# Fitting a nanobody to a bacterial NIPSNAP domain

How does a binder hold a surface where oily and charged side chains lie side by side? The site on this bacterial NIPSNAP domain-containing protein is mostly helix and strand, and it mixes aromatic and aliphatic groups with acids and bases. Covering the former releases ordered water, while burying the latter is costly unless they find polar partners.

The target sequence: MDWGLHERKEGAMIVELRTYRLKAGCCEAFLEAFRAKSMPAHAEIGMKIAGPWVSLEEPDTFFFMRGFPDMESREPMKAKFYEGELWKRELEAQLMPMIVSYEVVLVEMREDGVKWT

The starting nanobody: QVQLQESGGGLVQPGGSLRLSCAASGSISSVDSVGWYRQAPGKQREPVAISTSSGTLTYAEPVKGRFTISRDNAQNKVYLQMNSLKPEDTAVYYCWLMRPRYDFRSWGQGTQVTVSS

Here is the predicted structure of the unmutated complex.
């Protein structure tokens, strides 16, 4: 048996499951900026996005997934976004005042198990 | 893990002033977002003032013109000068530090501010 075949995880990726709780009344404005600016910037860097999804039961709460090819690529890709001009000049000041809290759960999953944008 | 400790809360009459201080157990750098949140009884924790990593200062609408956030990176401290205090400013105030790139979040145990005649 070829040892290398048992060591590969074909189609595996690293995914952040992200939950955001926003200041009351801010969800529409946050998601407008998220869809118009954050998502295209993520795509340009090569980070995959699934969502966003708004909570049906908790007001001003939404979710999304952020995917990376592997654990080693995660930090450098996030660095490109957060050290980029869009984050520094616009998004940090626009978005951070709307955030009450957020949570991140890091998982491994199959790439073909989710419809990425 | 950075530990944050607030001080400077207390009882004050309407129209009075307080200066809150937040001491960090580690370095606060220019790449950190720092801020203050508050929570009144029975209410959601809400942002009050944020100093972003790019140096932008943002304030919640009810406190604009009355509160001033500042930071002293040499001393690893964050301050909130609160002037013209009102009864509706009564809350527990929390110092907060975030490094979004690393999903690092820390906040203190809180300090009580009570504005009452």

All structures and binding effects here are computed, and none is measured. Numbering runs sequentially along each chain rather than by an antibody scheme. Changes are always in the binder, and each trial is built on and compared with the best design so far.

## Trial 1: S33->L

Could S33->L cost the binder some of its grip on the target? No, the predicted grip tightens. In CDR1, serine hydrogen-bonds to target E92. Leucine gives up that bond but lies against target E92 and M96, and covering the oily methionine probably repays the loss. L33 is carried forward.

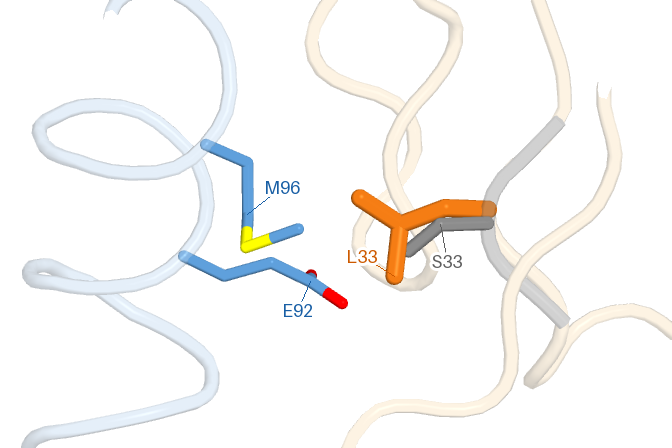
S33->L beside target E92 and M96, with the old side chain gray, the new one orange and target residues blue. In every panel, a dashed line is a polar contact in that particular model; the text goes by what most predictions agree on, which may be fewer bonds.

## Trial 2: P100->L

Is binding preserved in the P100->L variant? No, it is predicted to fall sharply. This CDR3 proline rests on target Y82 and W87. Leucine also reaches target M96 and Y102, but the pose shifts and framework Y37 loses its hydrogen bond to the target's I99 backbone. Proline's rigid ring may hold the loop in a shape that suits the rest of the interface, and it stays.

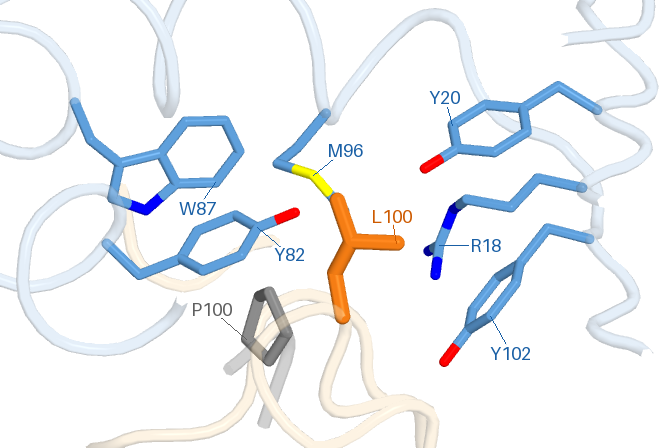
P100->L with target Y82, W87, M96 and Y102.

## Trial 3: S53->K + Y102->V + R105->V

Would this variant bind better or worse than the best design so far? Much worse, by prediction. In CDR2, lysine forfeits serine's side-chain hydrogen bond to target E92 and brings a positive charge near target K88. In CDR3, the valines lose a faint touch on target E75 and R105's bond to the target's Y102 backbone. Repulsion is plausible, but no change is isolated and none is kept.

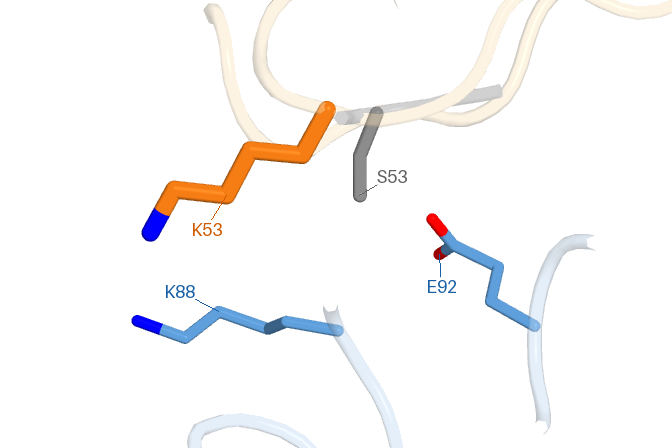
S53->K with target K88 and E92.

## Trial 4: I50->L + S53->G + M98->W

Could these changes weaken the binder's hold? Yes, the modelled hold loosens greatly. L50 still meets target P97, but G53 retains only the backbone bond to target E92. In CDR3, W98 keeps target M96 and trades target Y102 for I99, while framework Y37 and Q44 lose their contacts. Tryptophan may be too bulky, though the lost hydroxyl could matter too. The set is dropped.

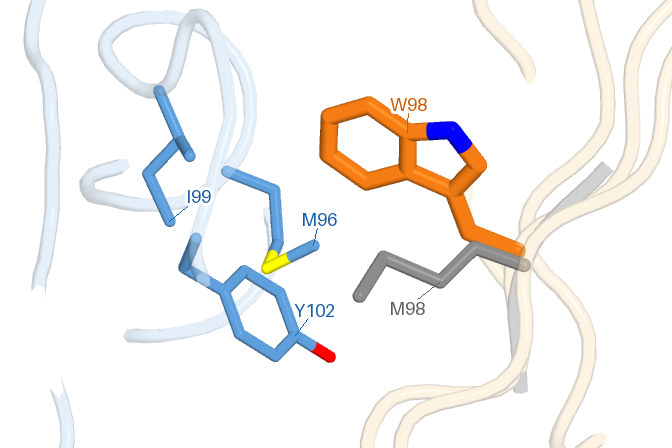
M98->W with target M96, I99 and Y102.

## Trial 5: L33->A + P100->F + R105->S

Does binding survive this combination? No, computed binding is greatly reduced. Alanine only grazes target M96, and S105 loses arginine's backbone partner. F100 spreads onto target M96, I99 and Y102, yet the binder's S53 loses its backbone bond to target E92. Wider contact in one place apparently comes at a cost in another, and all three changes are discarded.

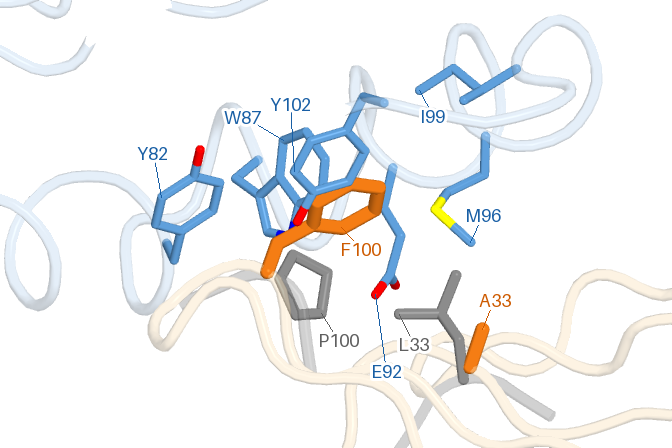
P100->F and L33->A with target Y82, W87, E92 and M96.

## Trial 6: T58->V + F104->Y

Would T58->V + F104->Y bind better or worse? Better, in the prediction. Valine replaces threonine's hydroxyl with a methyl, extending this CDR2 contact from target P97 to A93, both nonpolar. The binder's P100 also gains target M96. Position 104 in CDR3 has no lasting contact either way, so valine offers the easier explanation, though it is not tested alone. Both changes are carried forward.

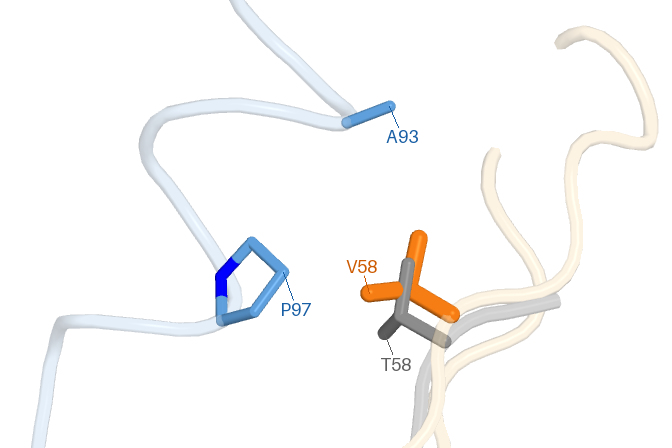
T58->V with target A93 and P97.

## Trial 7: V58->Q + D103->S

Could this pair cost the binder some grip? Yes, a great deal is predicted to go, and no reliable pose emerges. Glutamine puts a polar amide where valine meets target A93 and P97. Serine removes the CDR3 charge that pairs with target R18 and K78. Either could be responsible, and neither is adopted.

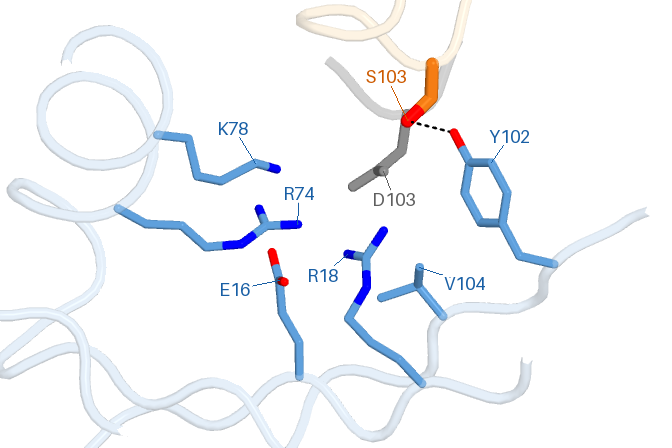
D103->S with target E16, R18, R74 and K78.

## Trial 8: S54->Y + M98->F + R105->S

Is binding preserved with these changes? Preserved and improved, the model predicts. In CDR2, tyrosine exchanges serine's bond to the target's K88 backbone for contact with target K88 and R89, whose long side chains can accommodate a ring. F98 keeps target M96 and Y102 with a more rigid side chain, and the binder's I50 gains target M96. S105 gives up arginine's hydrogen bond. The credit cannot be divided, and all three are carried forward.

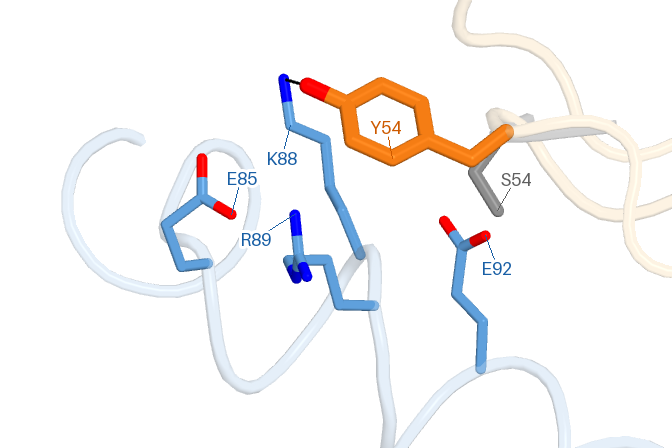
S54->Y with target E85, K88, R89 and E92.

## Trial 9: S53->H + F98->V + P100->M

Would this variant be the stronger or the weaker binder? Far weaker, as modelled. Histidine loses the side-chain bond to target E92, while the smaller V98 keeps phenylalanine's partners. M100 adds target Y20, M96 and Y102, but the binder's L33, Q44 and P47 lose contacts. Replacing proline may again disturb the overall fit. Nothing is kept.

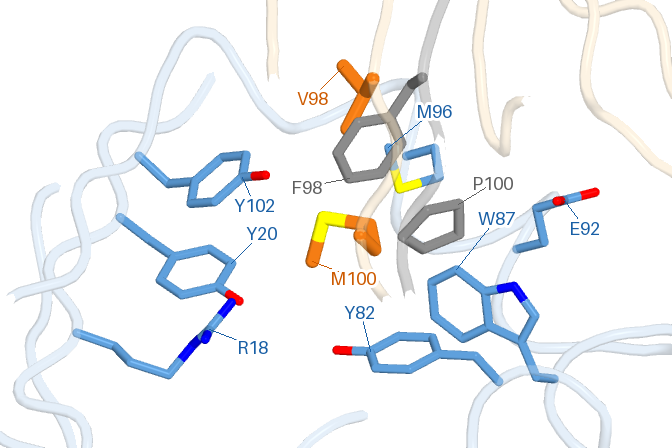
P100->M and F98->V with target Y20, Y82, W87, M96 and Y102.

## Trial 10: I50->V

Could I50->V loosen the grip? Yes, the predicted loss is large. Isoleucine in CDR2 reaches target M96 and P97, whereas valine, one carbon shorter, holds neither steadily. That carbon probably fills a gap against the nonpolar patch, so I50 remains.

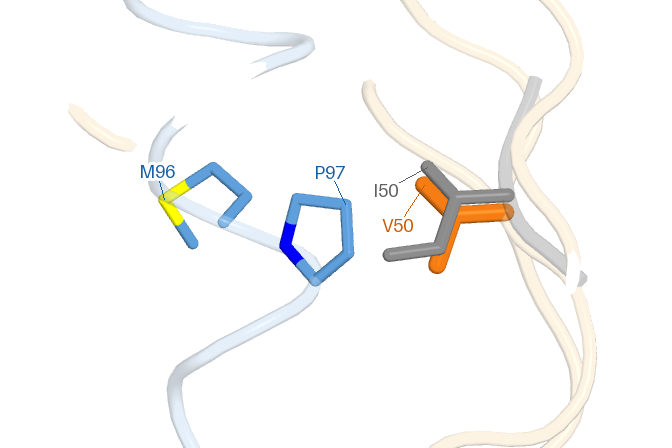
I50->V with target M96 and P97.

## Trial 11: D32->N + L33->T + F98->M

Is binding maintained in this variant? No, it is expected to drop steeply. Position 32 in CDR1 has no stable contact before or after, and M98 keeps phenylalanine's partners. Threonine restores a hydrogen bond to target E92 but leaves target M96, roughly reversing trial 1. That makes it a likely contributor, although not an isolated one. The set is dropped.

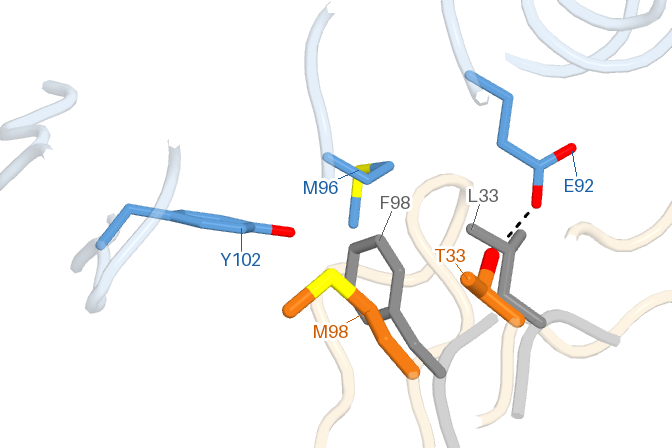
F98->M and L33->T with target E92, M96 and Y102.

## Trial 12: Y102->S

Would Y102->S bind better or worse? Neither, since predicted binding is about the same. The binder's tyrosine only brushes target E75, and serine makes no lasting contact, so the ring seems to contribute little. With no clear gain, tyrosine stays.

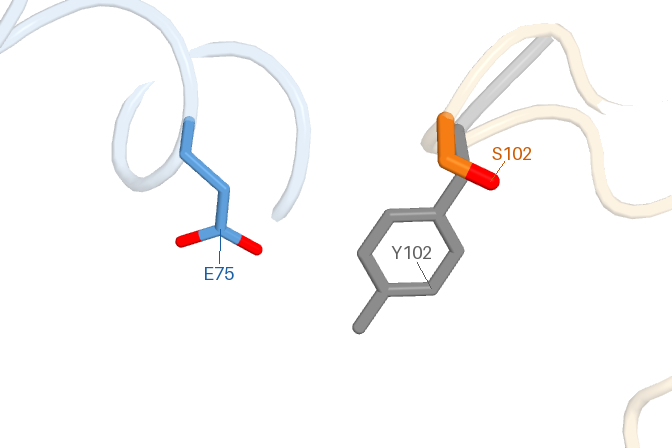
Binder Y102->S with target E75.

## Trial 13: P100->I

Could P100->I cost the binder some of its hold? Yes, the computed hold is far looser. Isoleucine meets target Y82 and W87 just as proline does. The binder's I50 loses target M96, but other contacts appear, so contacts alone do not explain the large drop. Proline's control of the backbone remains a reasonable inference, and it is retained.

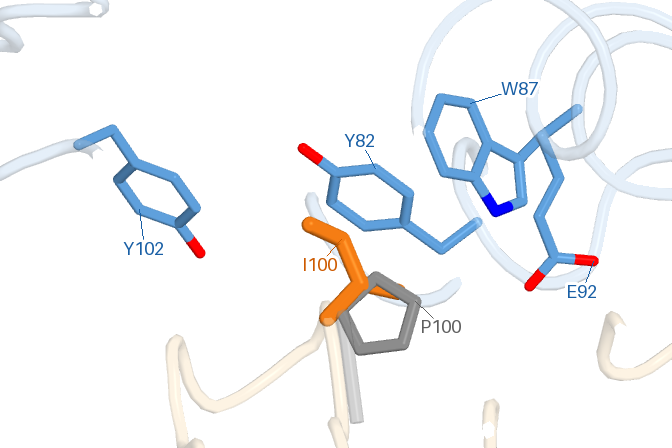
P100->I with target Y82, W87, E92 and Y102.

## Trial 14: T52->N + Y54->L + P100->D

Does this combination preserve binding? No, predicted binding falls heavily, with no dependable pose. The changes replace T52 against target E92 and A93, and Y54 against target K88 and R89. Aspartate also puts a charge where proline meets the target's aromatic rings, which is probably costly. None is kept.

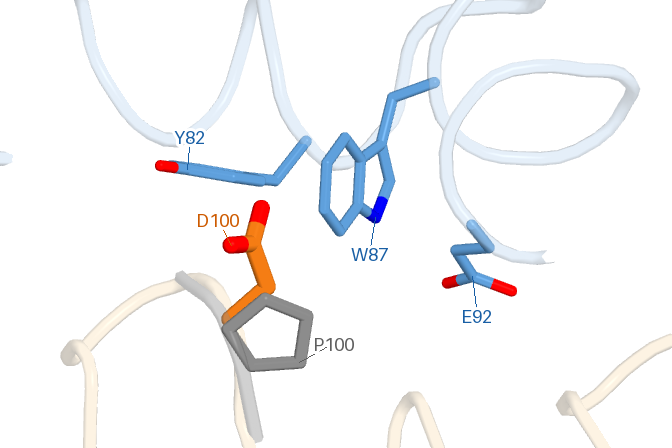
P100->D with target Y82, W87 and E92, the variant laid onto the earlier design's pose.

## Trial 15: L33->H + Y54->R + P100->Y

Would this variant bind better or worse? Much worse, according to the model, which cannot place it with confidence. Histidine is more polar than the leucine covering target M96, arginine could be repelled by target K88 and R89, and tyrosine removes proline's constraint. These possibilities cannot be separated, and the set is discarded.

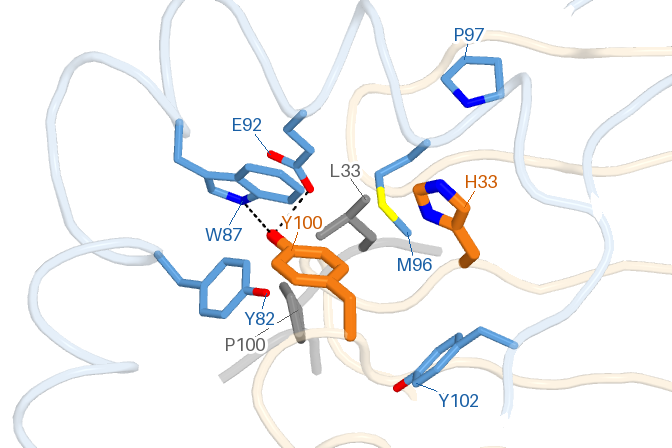
P100->Y and L33->H with target Y82, W87, E92 and M96.

## Trial 16: P100->E + R101->W + D103->Q

Could these CDR3 changes weaken the grip? Yes, the predicted grip is far weaker and the pose uncertain. Besides losing proline, the loop gives up the charges behind R101's salt bridges to target E75 and E83 and D103's to target R18 and K78. Its charge pattern presumably no longer matches the site. The earlier loop stays.

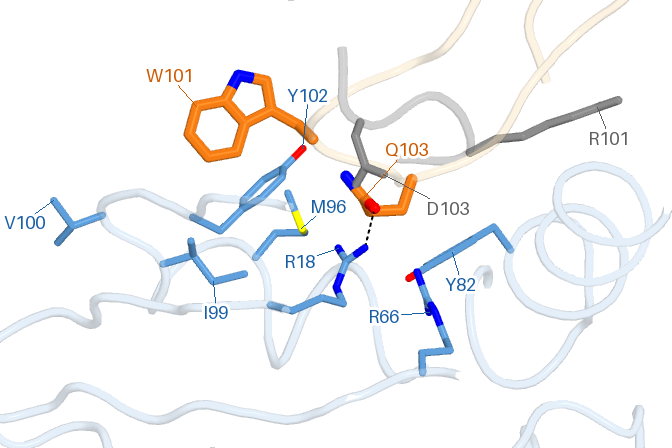
D103->Q and R101->W with target R18, Y82, M96 and Y102.

## Trial 17: Y54->H + P100->L + D103->T

Is binding preserved here? No, modelled binding is sharply reduced. H54 hydrogen-bonds to target E92 and the target's Y82 backbone, but L100 leaves target Y82 and W87. T103 bonds to the target's Y102 backbone and loses aspartate's salt bridges. The new hydrogen bonds apparently cannot repay those losses, and the changes are dropped.

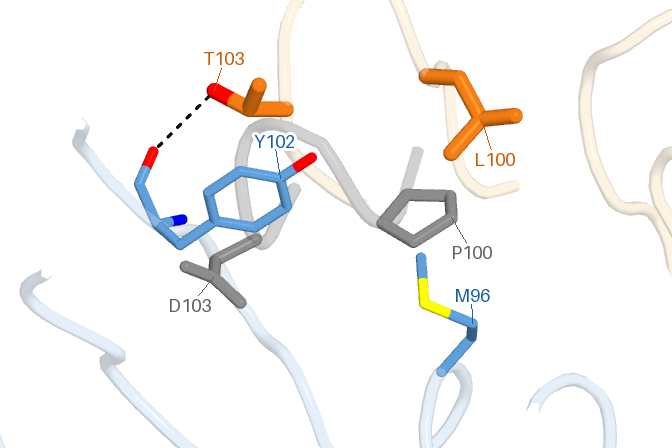
D103->T and P100->L with target M96 and Y102, the old binder laid onto the new pose.

## Trial 18: L33->R + T52->I + R101->E

Would this variant hold the target better or worse? Far worse, by prediction, and no trustworthy pose is found. Glutamate reverses the charge that pairs with target E75 and E83, so repulsion is likely. Arginine also replaces the leucine on target M96, and isoleucine removes a hydroxyl beside target E92, so the cause may be shared. None is adopted.

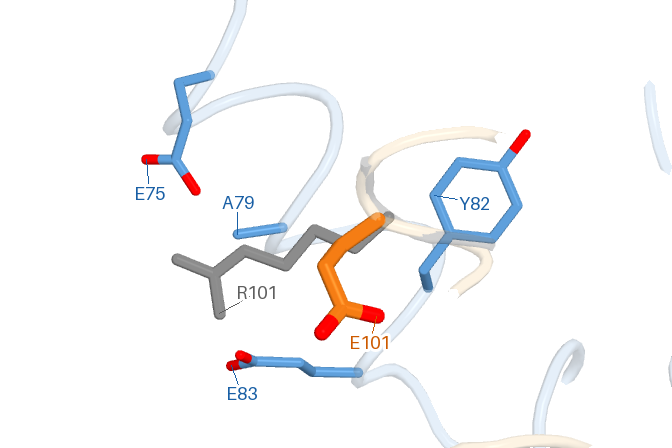
R101->E with target E75, A79, Y82 and E83, the variant laid onto the earlier design's pose.

## Trial 19: Y54->P

Could Y54->P cost the binder some grip? No, the predicted grip stays about as before. Proline keeps target K88 but loses target R89, and the binder's T56 leaves target A93. The aromatic ring therefore seems dispensable, which cautions against crediting it for trial 8. Without a clear gain, Y54 stays.

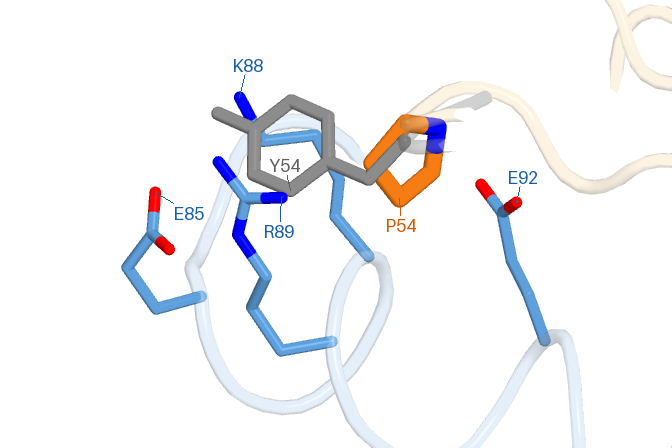
Y54->P with target E85, K88, R89 and E92.

## What this target wants from a binder

The best design overall comes from trial 8 and carries S33->L + S54->Y + T58->V + M98->F + F104->Y + R105->S. It is predicted to bind far better than the starting nanobody, with a confidently modelled interface.

Its sequence: QVQLQESGGGLVQPGGSLRLSCAASGSISSVDLVGWYRQAPGKQREPVAISTSYGTLVYAEPVKGRFTISRDNAQNKVYLQMNSLKPEDTAVYYCWLFRPRYDYSSWGQGTQVTVSS

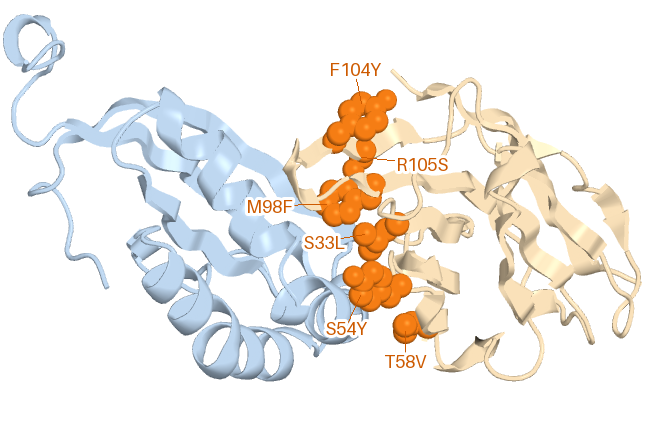
The whole final complex, target pale blue and binder pale orange, with side chains that differ from the start as orange spheres.

The predictions favor close nonpolar cover for target A93, M96 and P97, supplied by binder L33, I50, V58, W96 and F98. Single changes support leucine over serine at 33 and isoleucine over valine at 50, while V58 and F98 are supported only in combination. Binder position 100, against target Y82 and W87, favors proline over every replacement tried.

Around this core, the predictions favor matched polar groups: binder R101 for target E75 and E83, D103 for target R18 and K78, and the S53 hydroxyl for target E92. That evidence comes from combined changes and is less certain. Binder positions 54 and 102 tolerate proline and serine respectively.

The predictions argue against shortening I50, removing or reversing the paired CDR3 charges, placing positive charge beside target K88, and trading P100 for a larger side chain, even one that touches more of the target.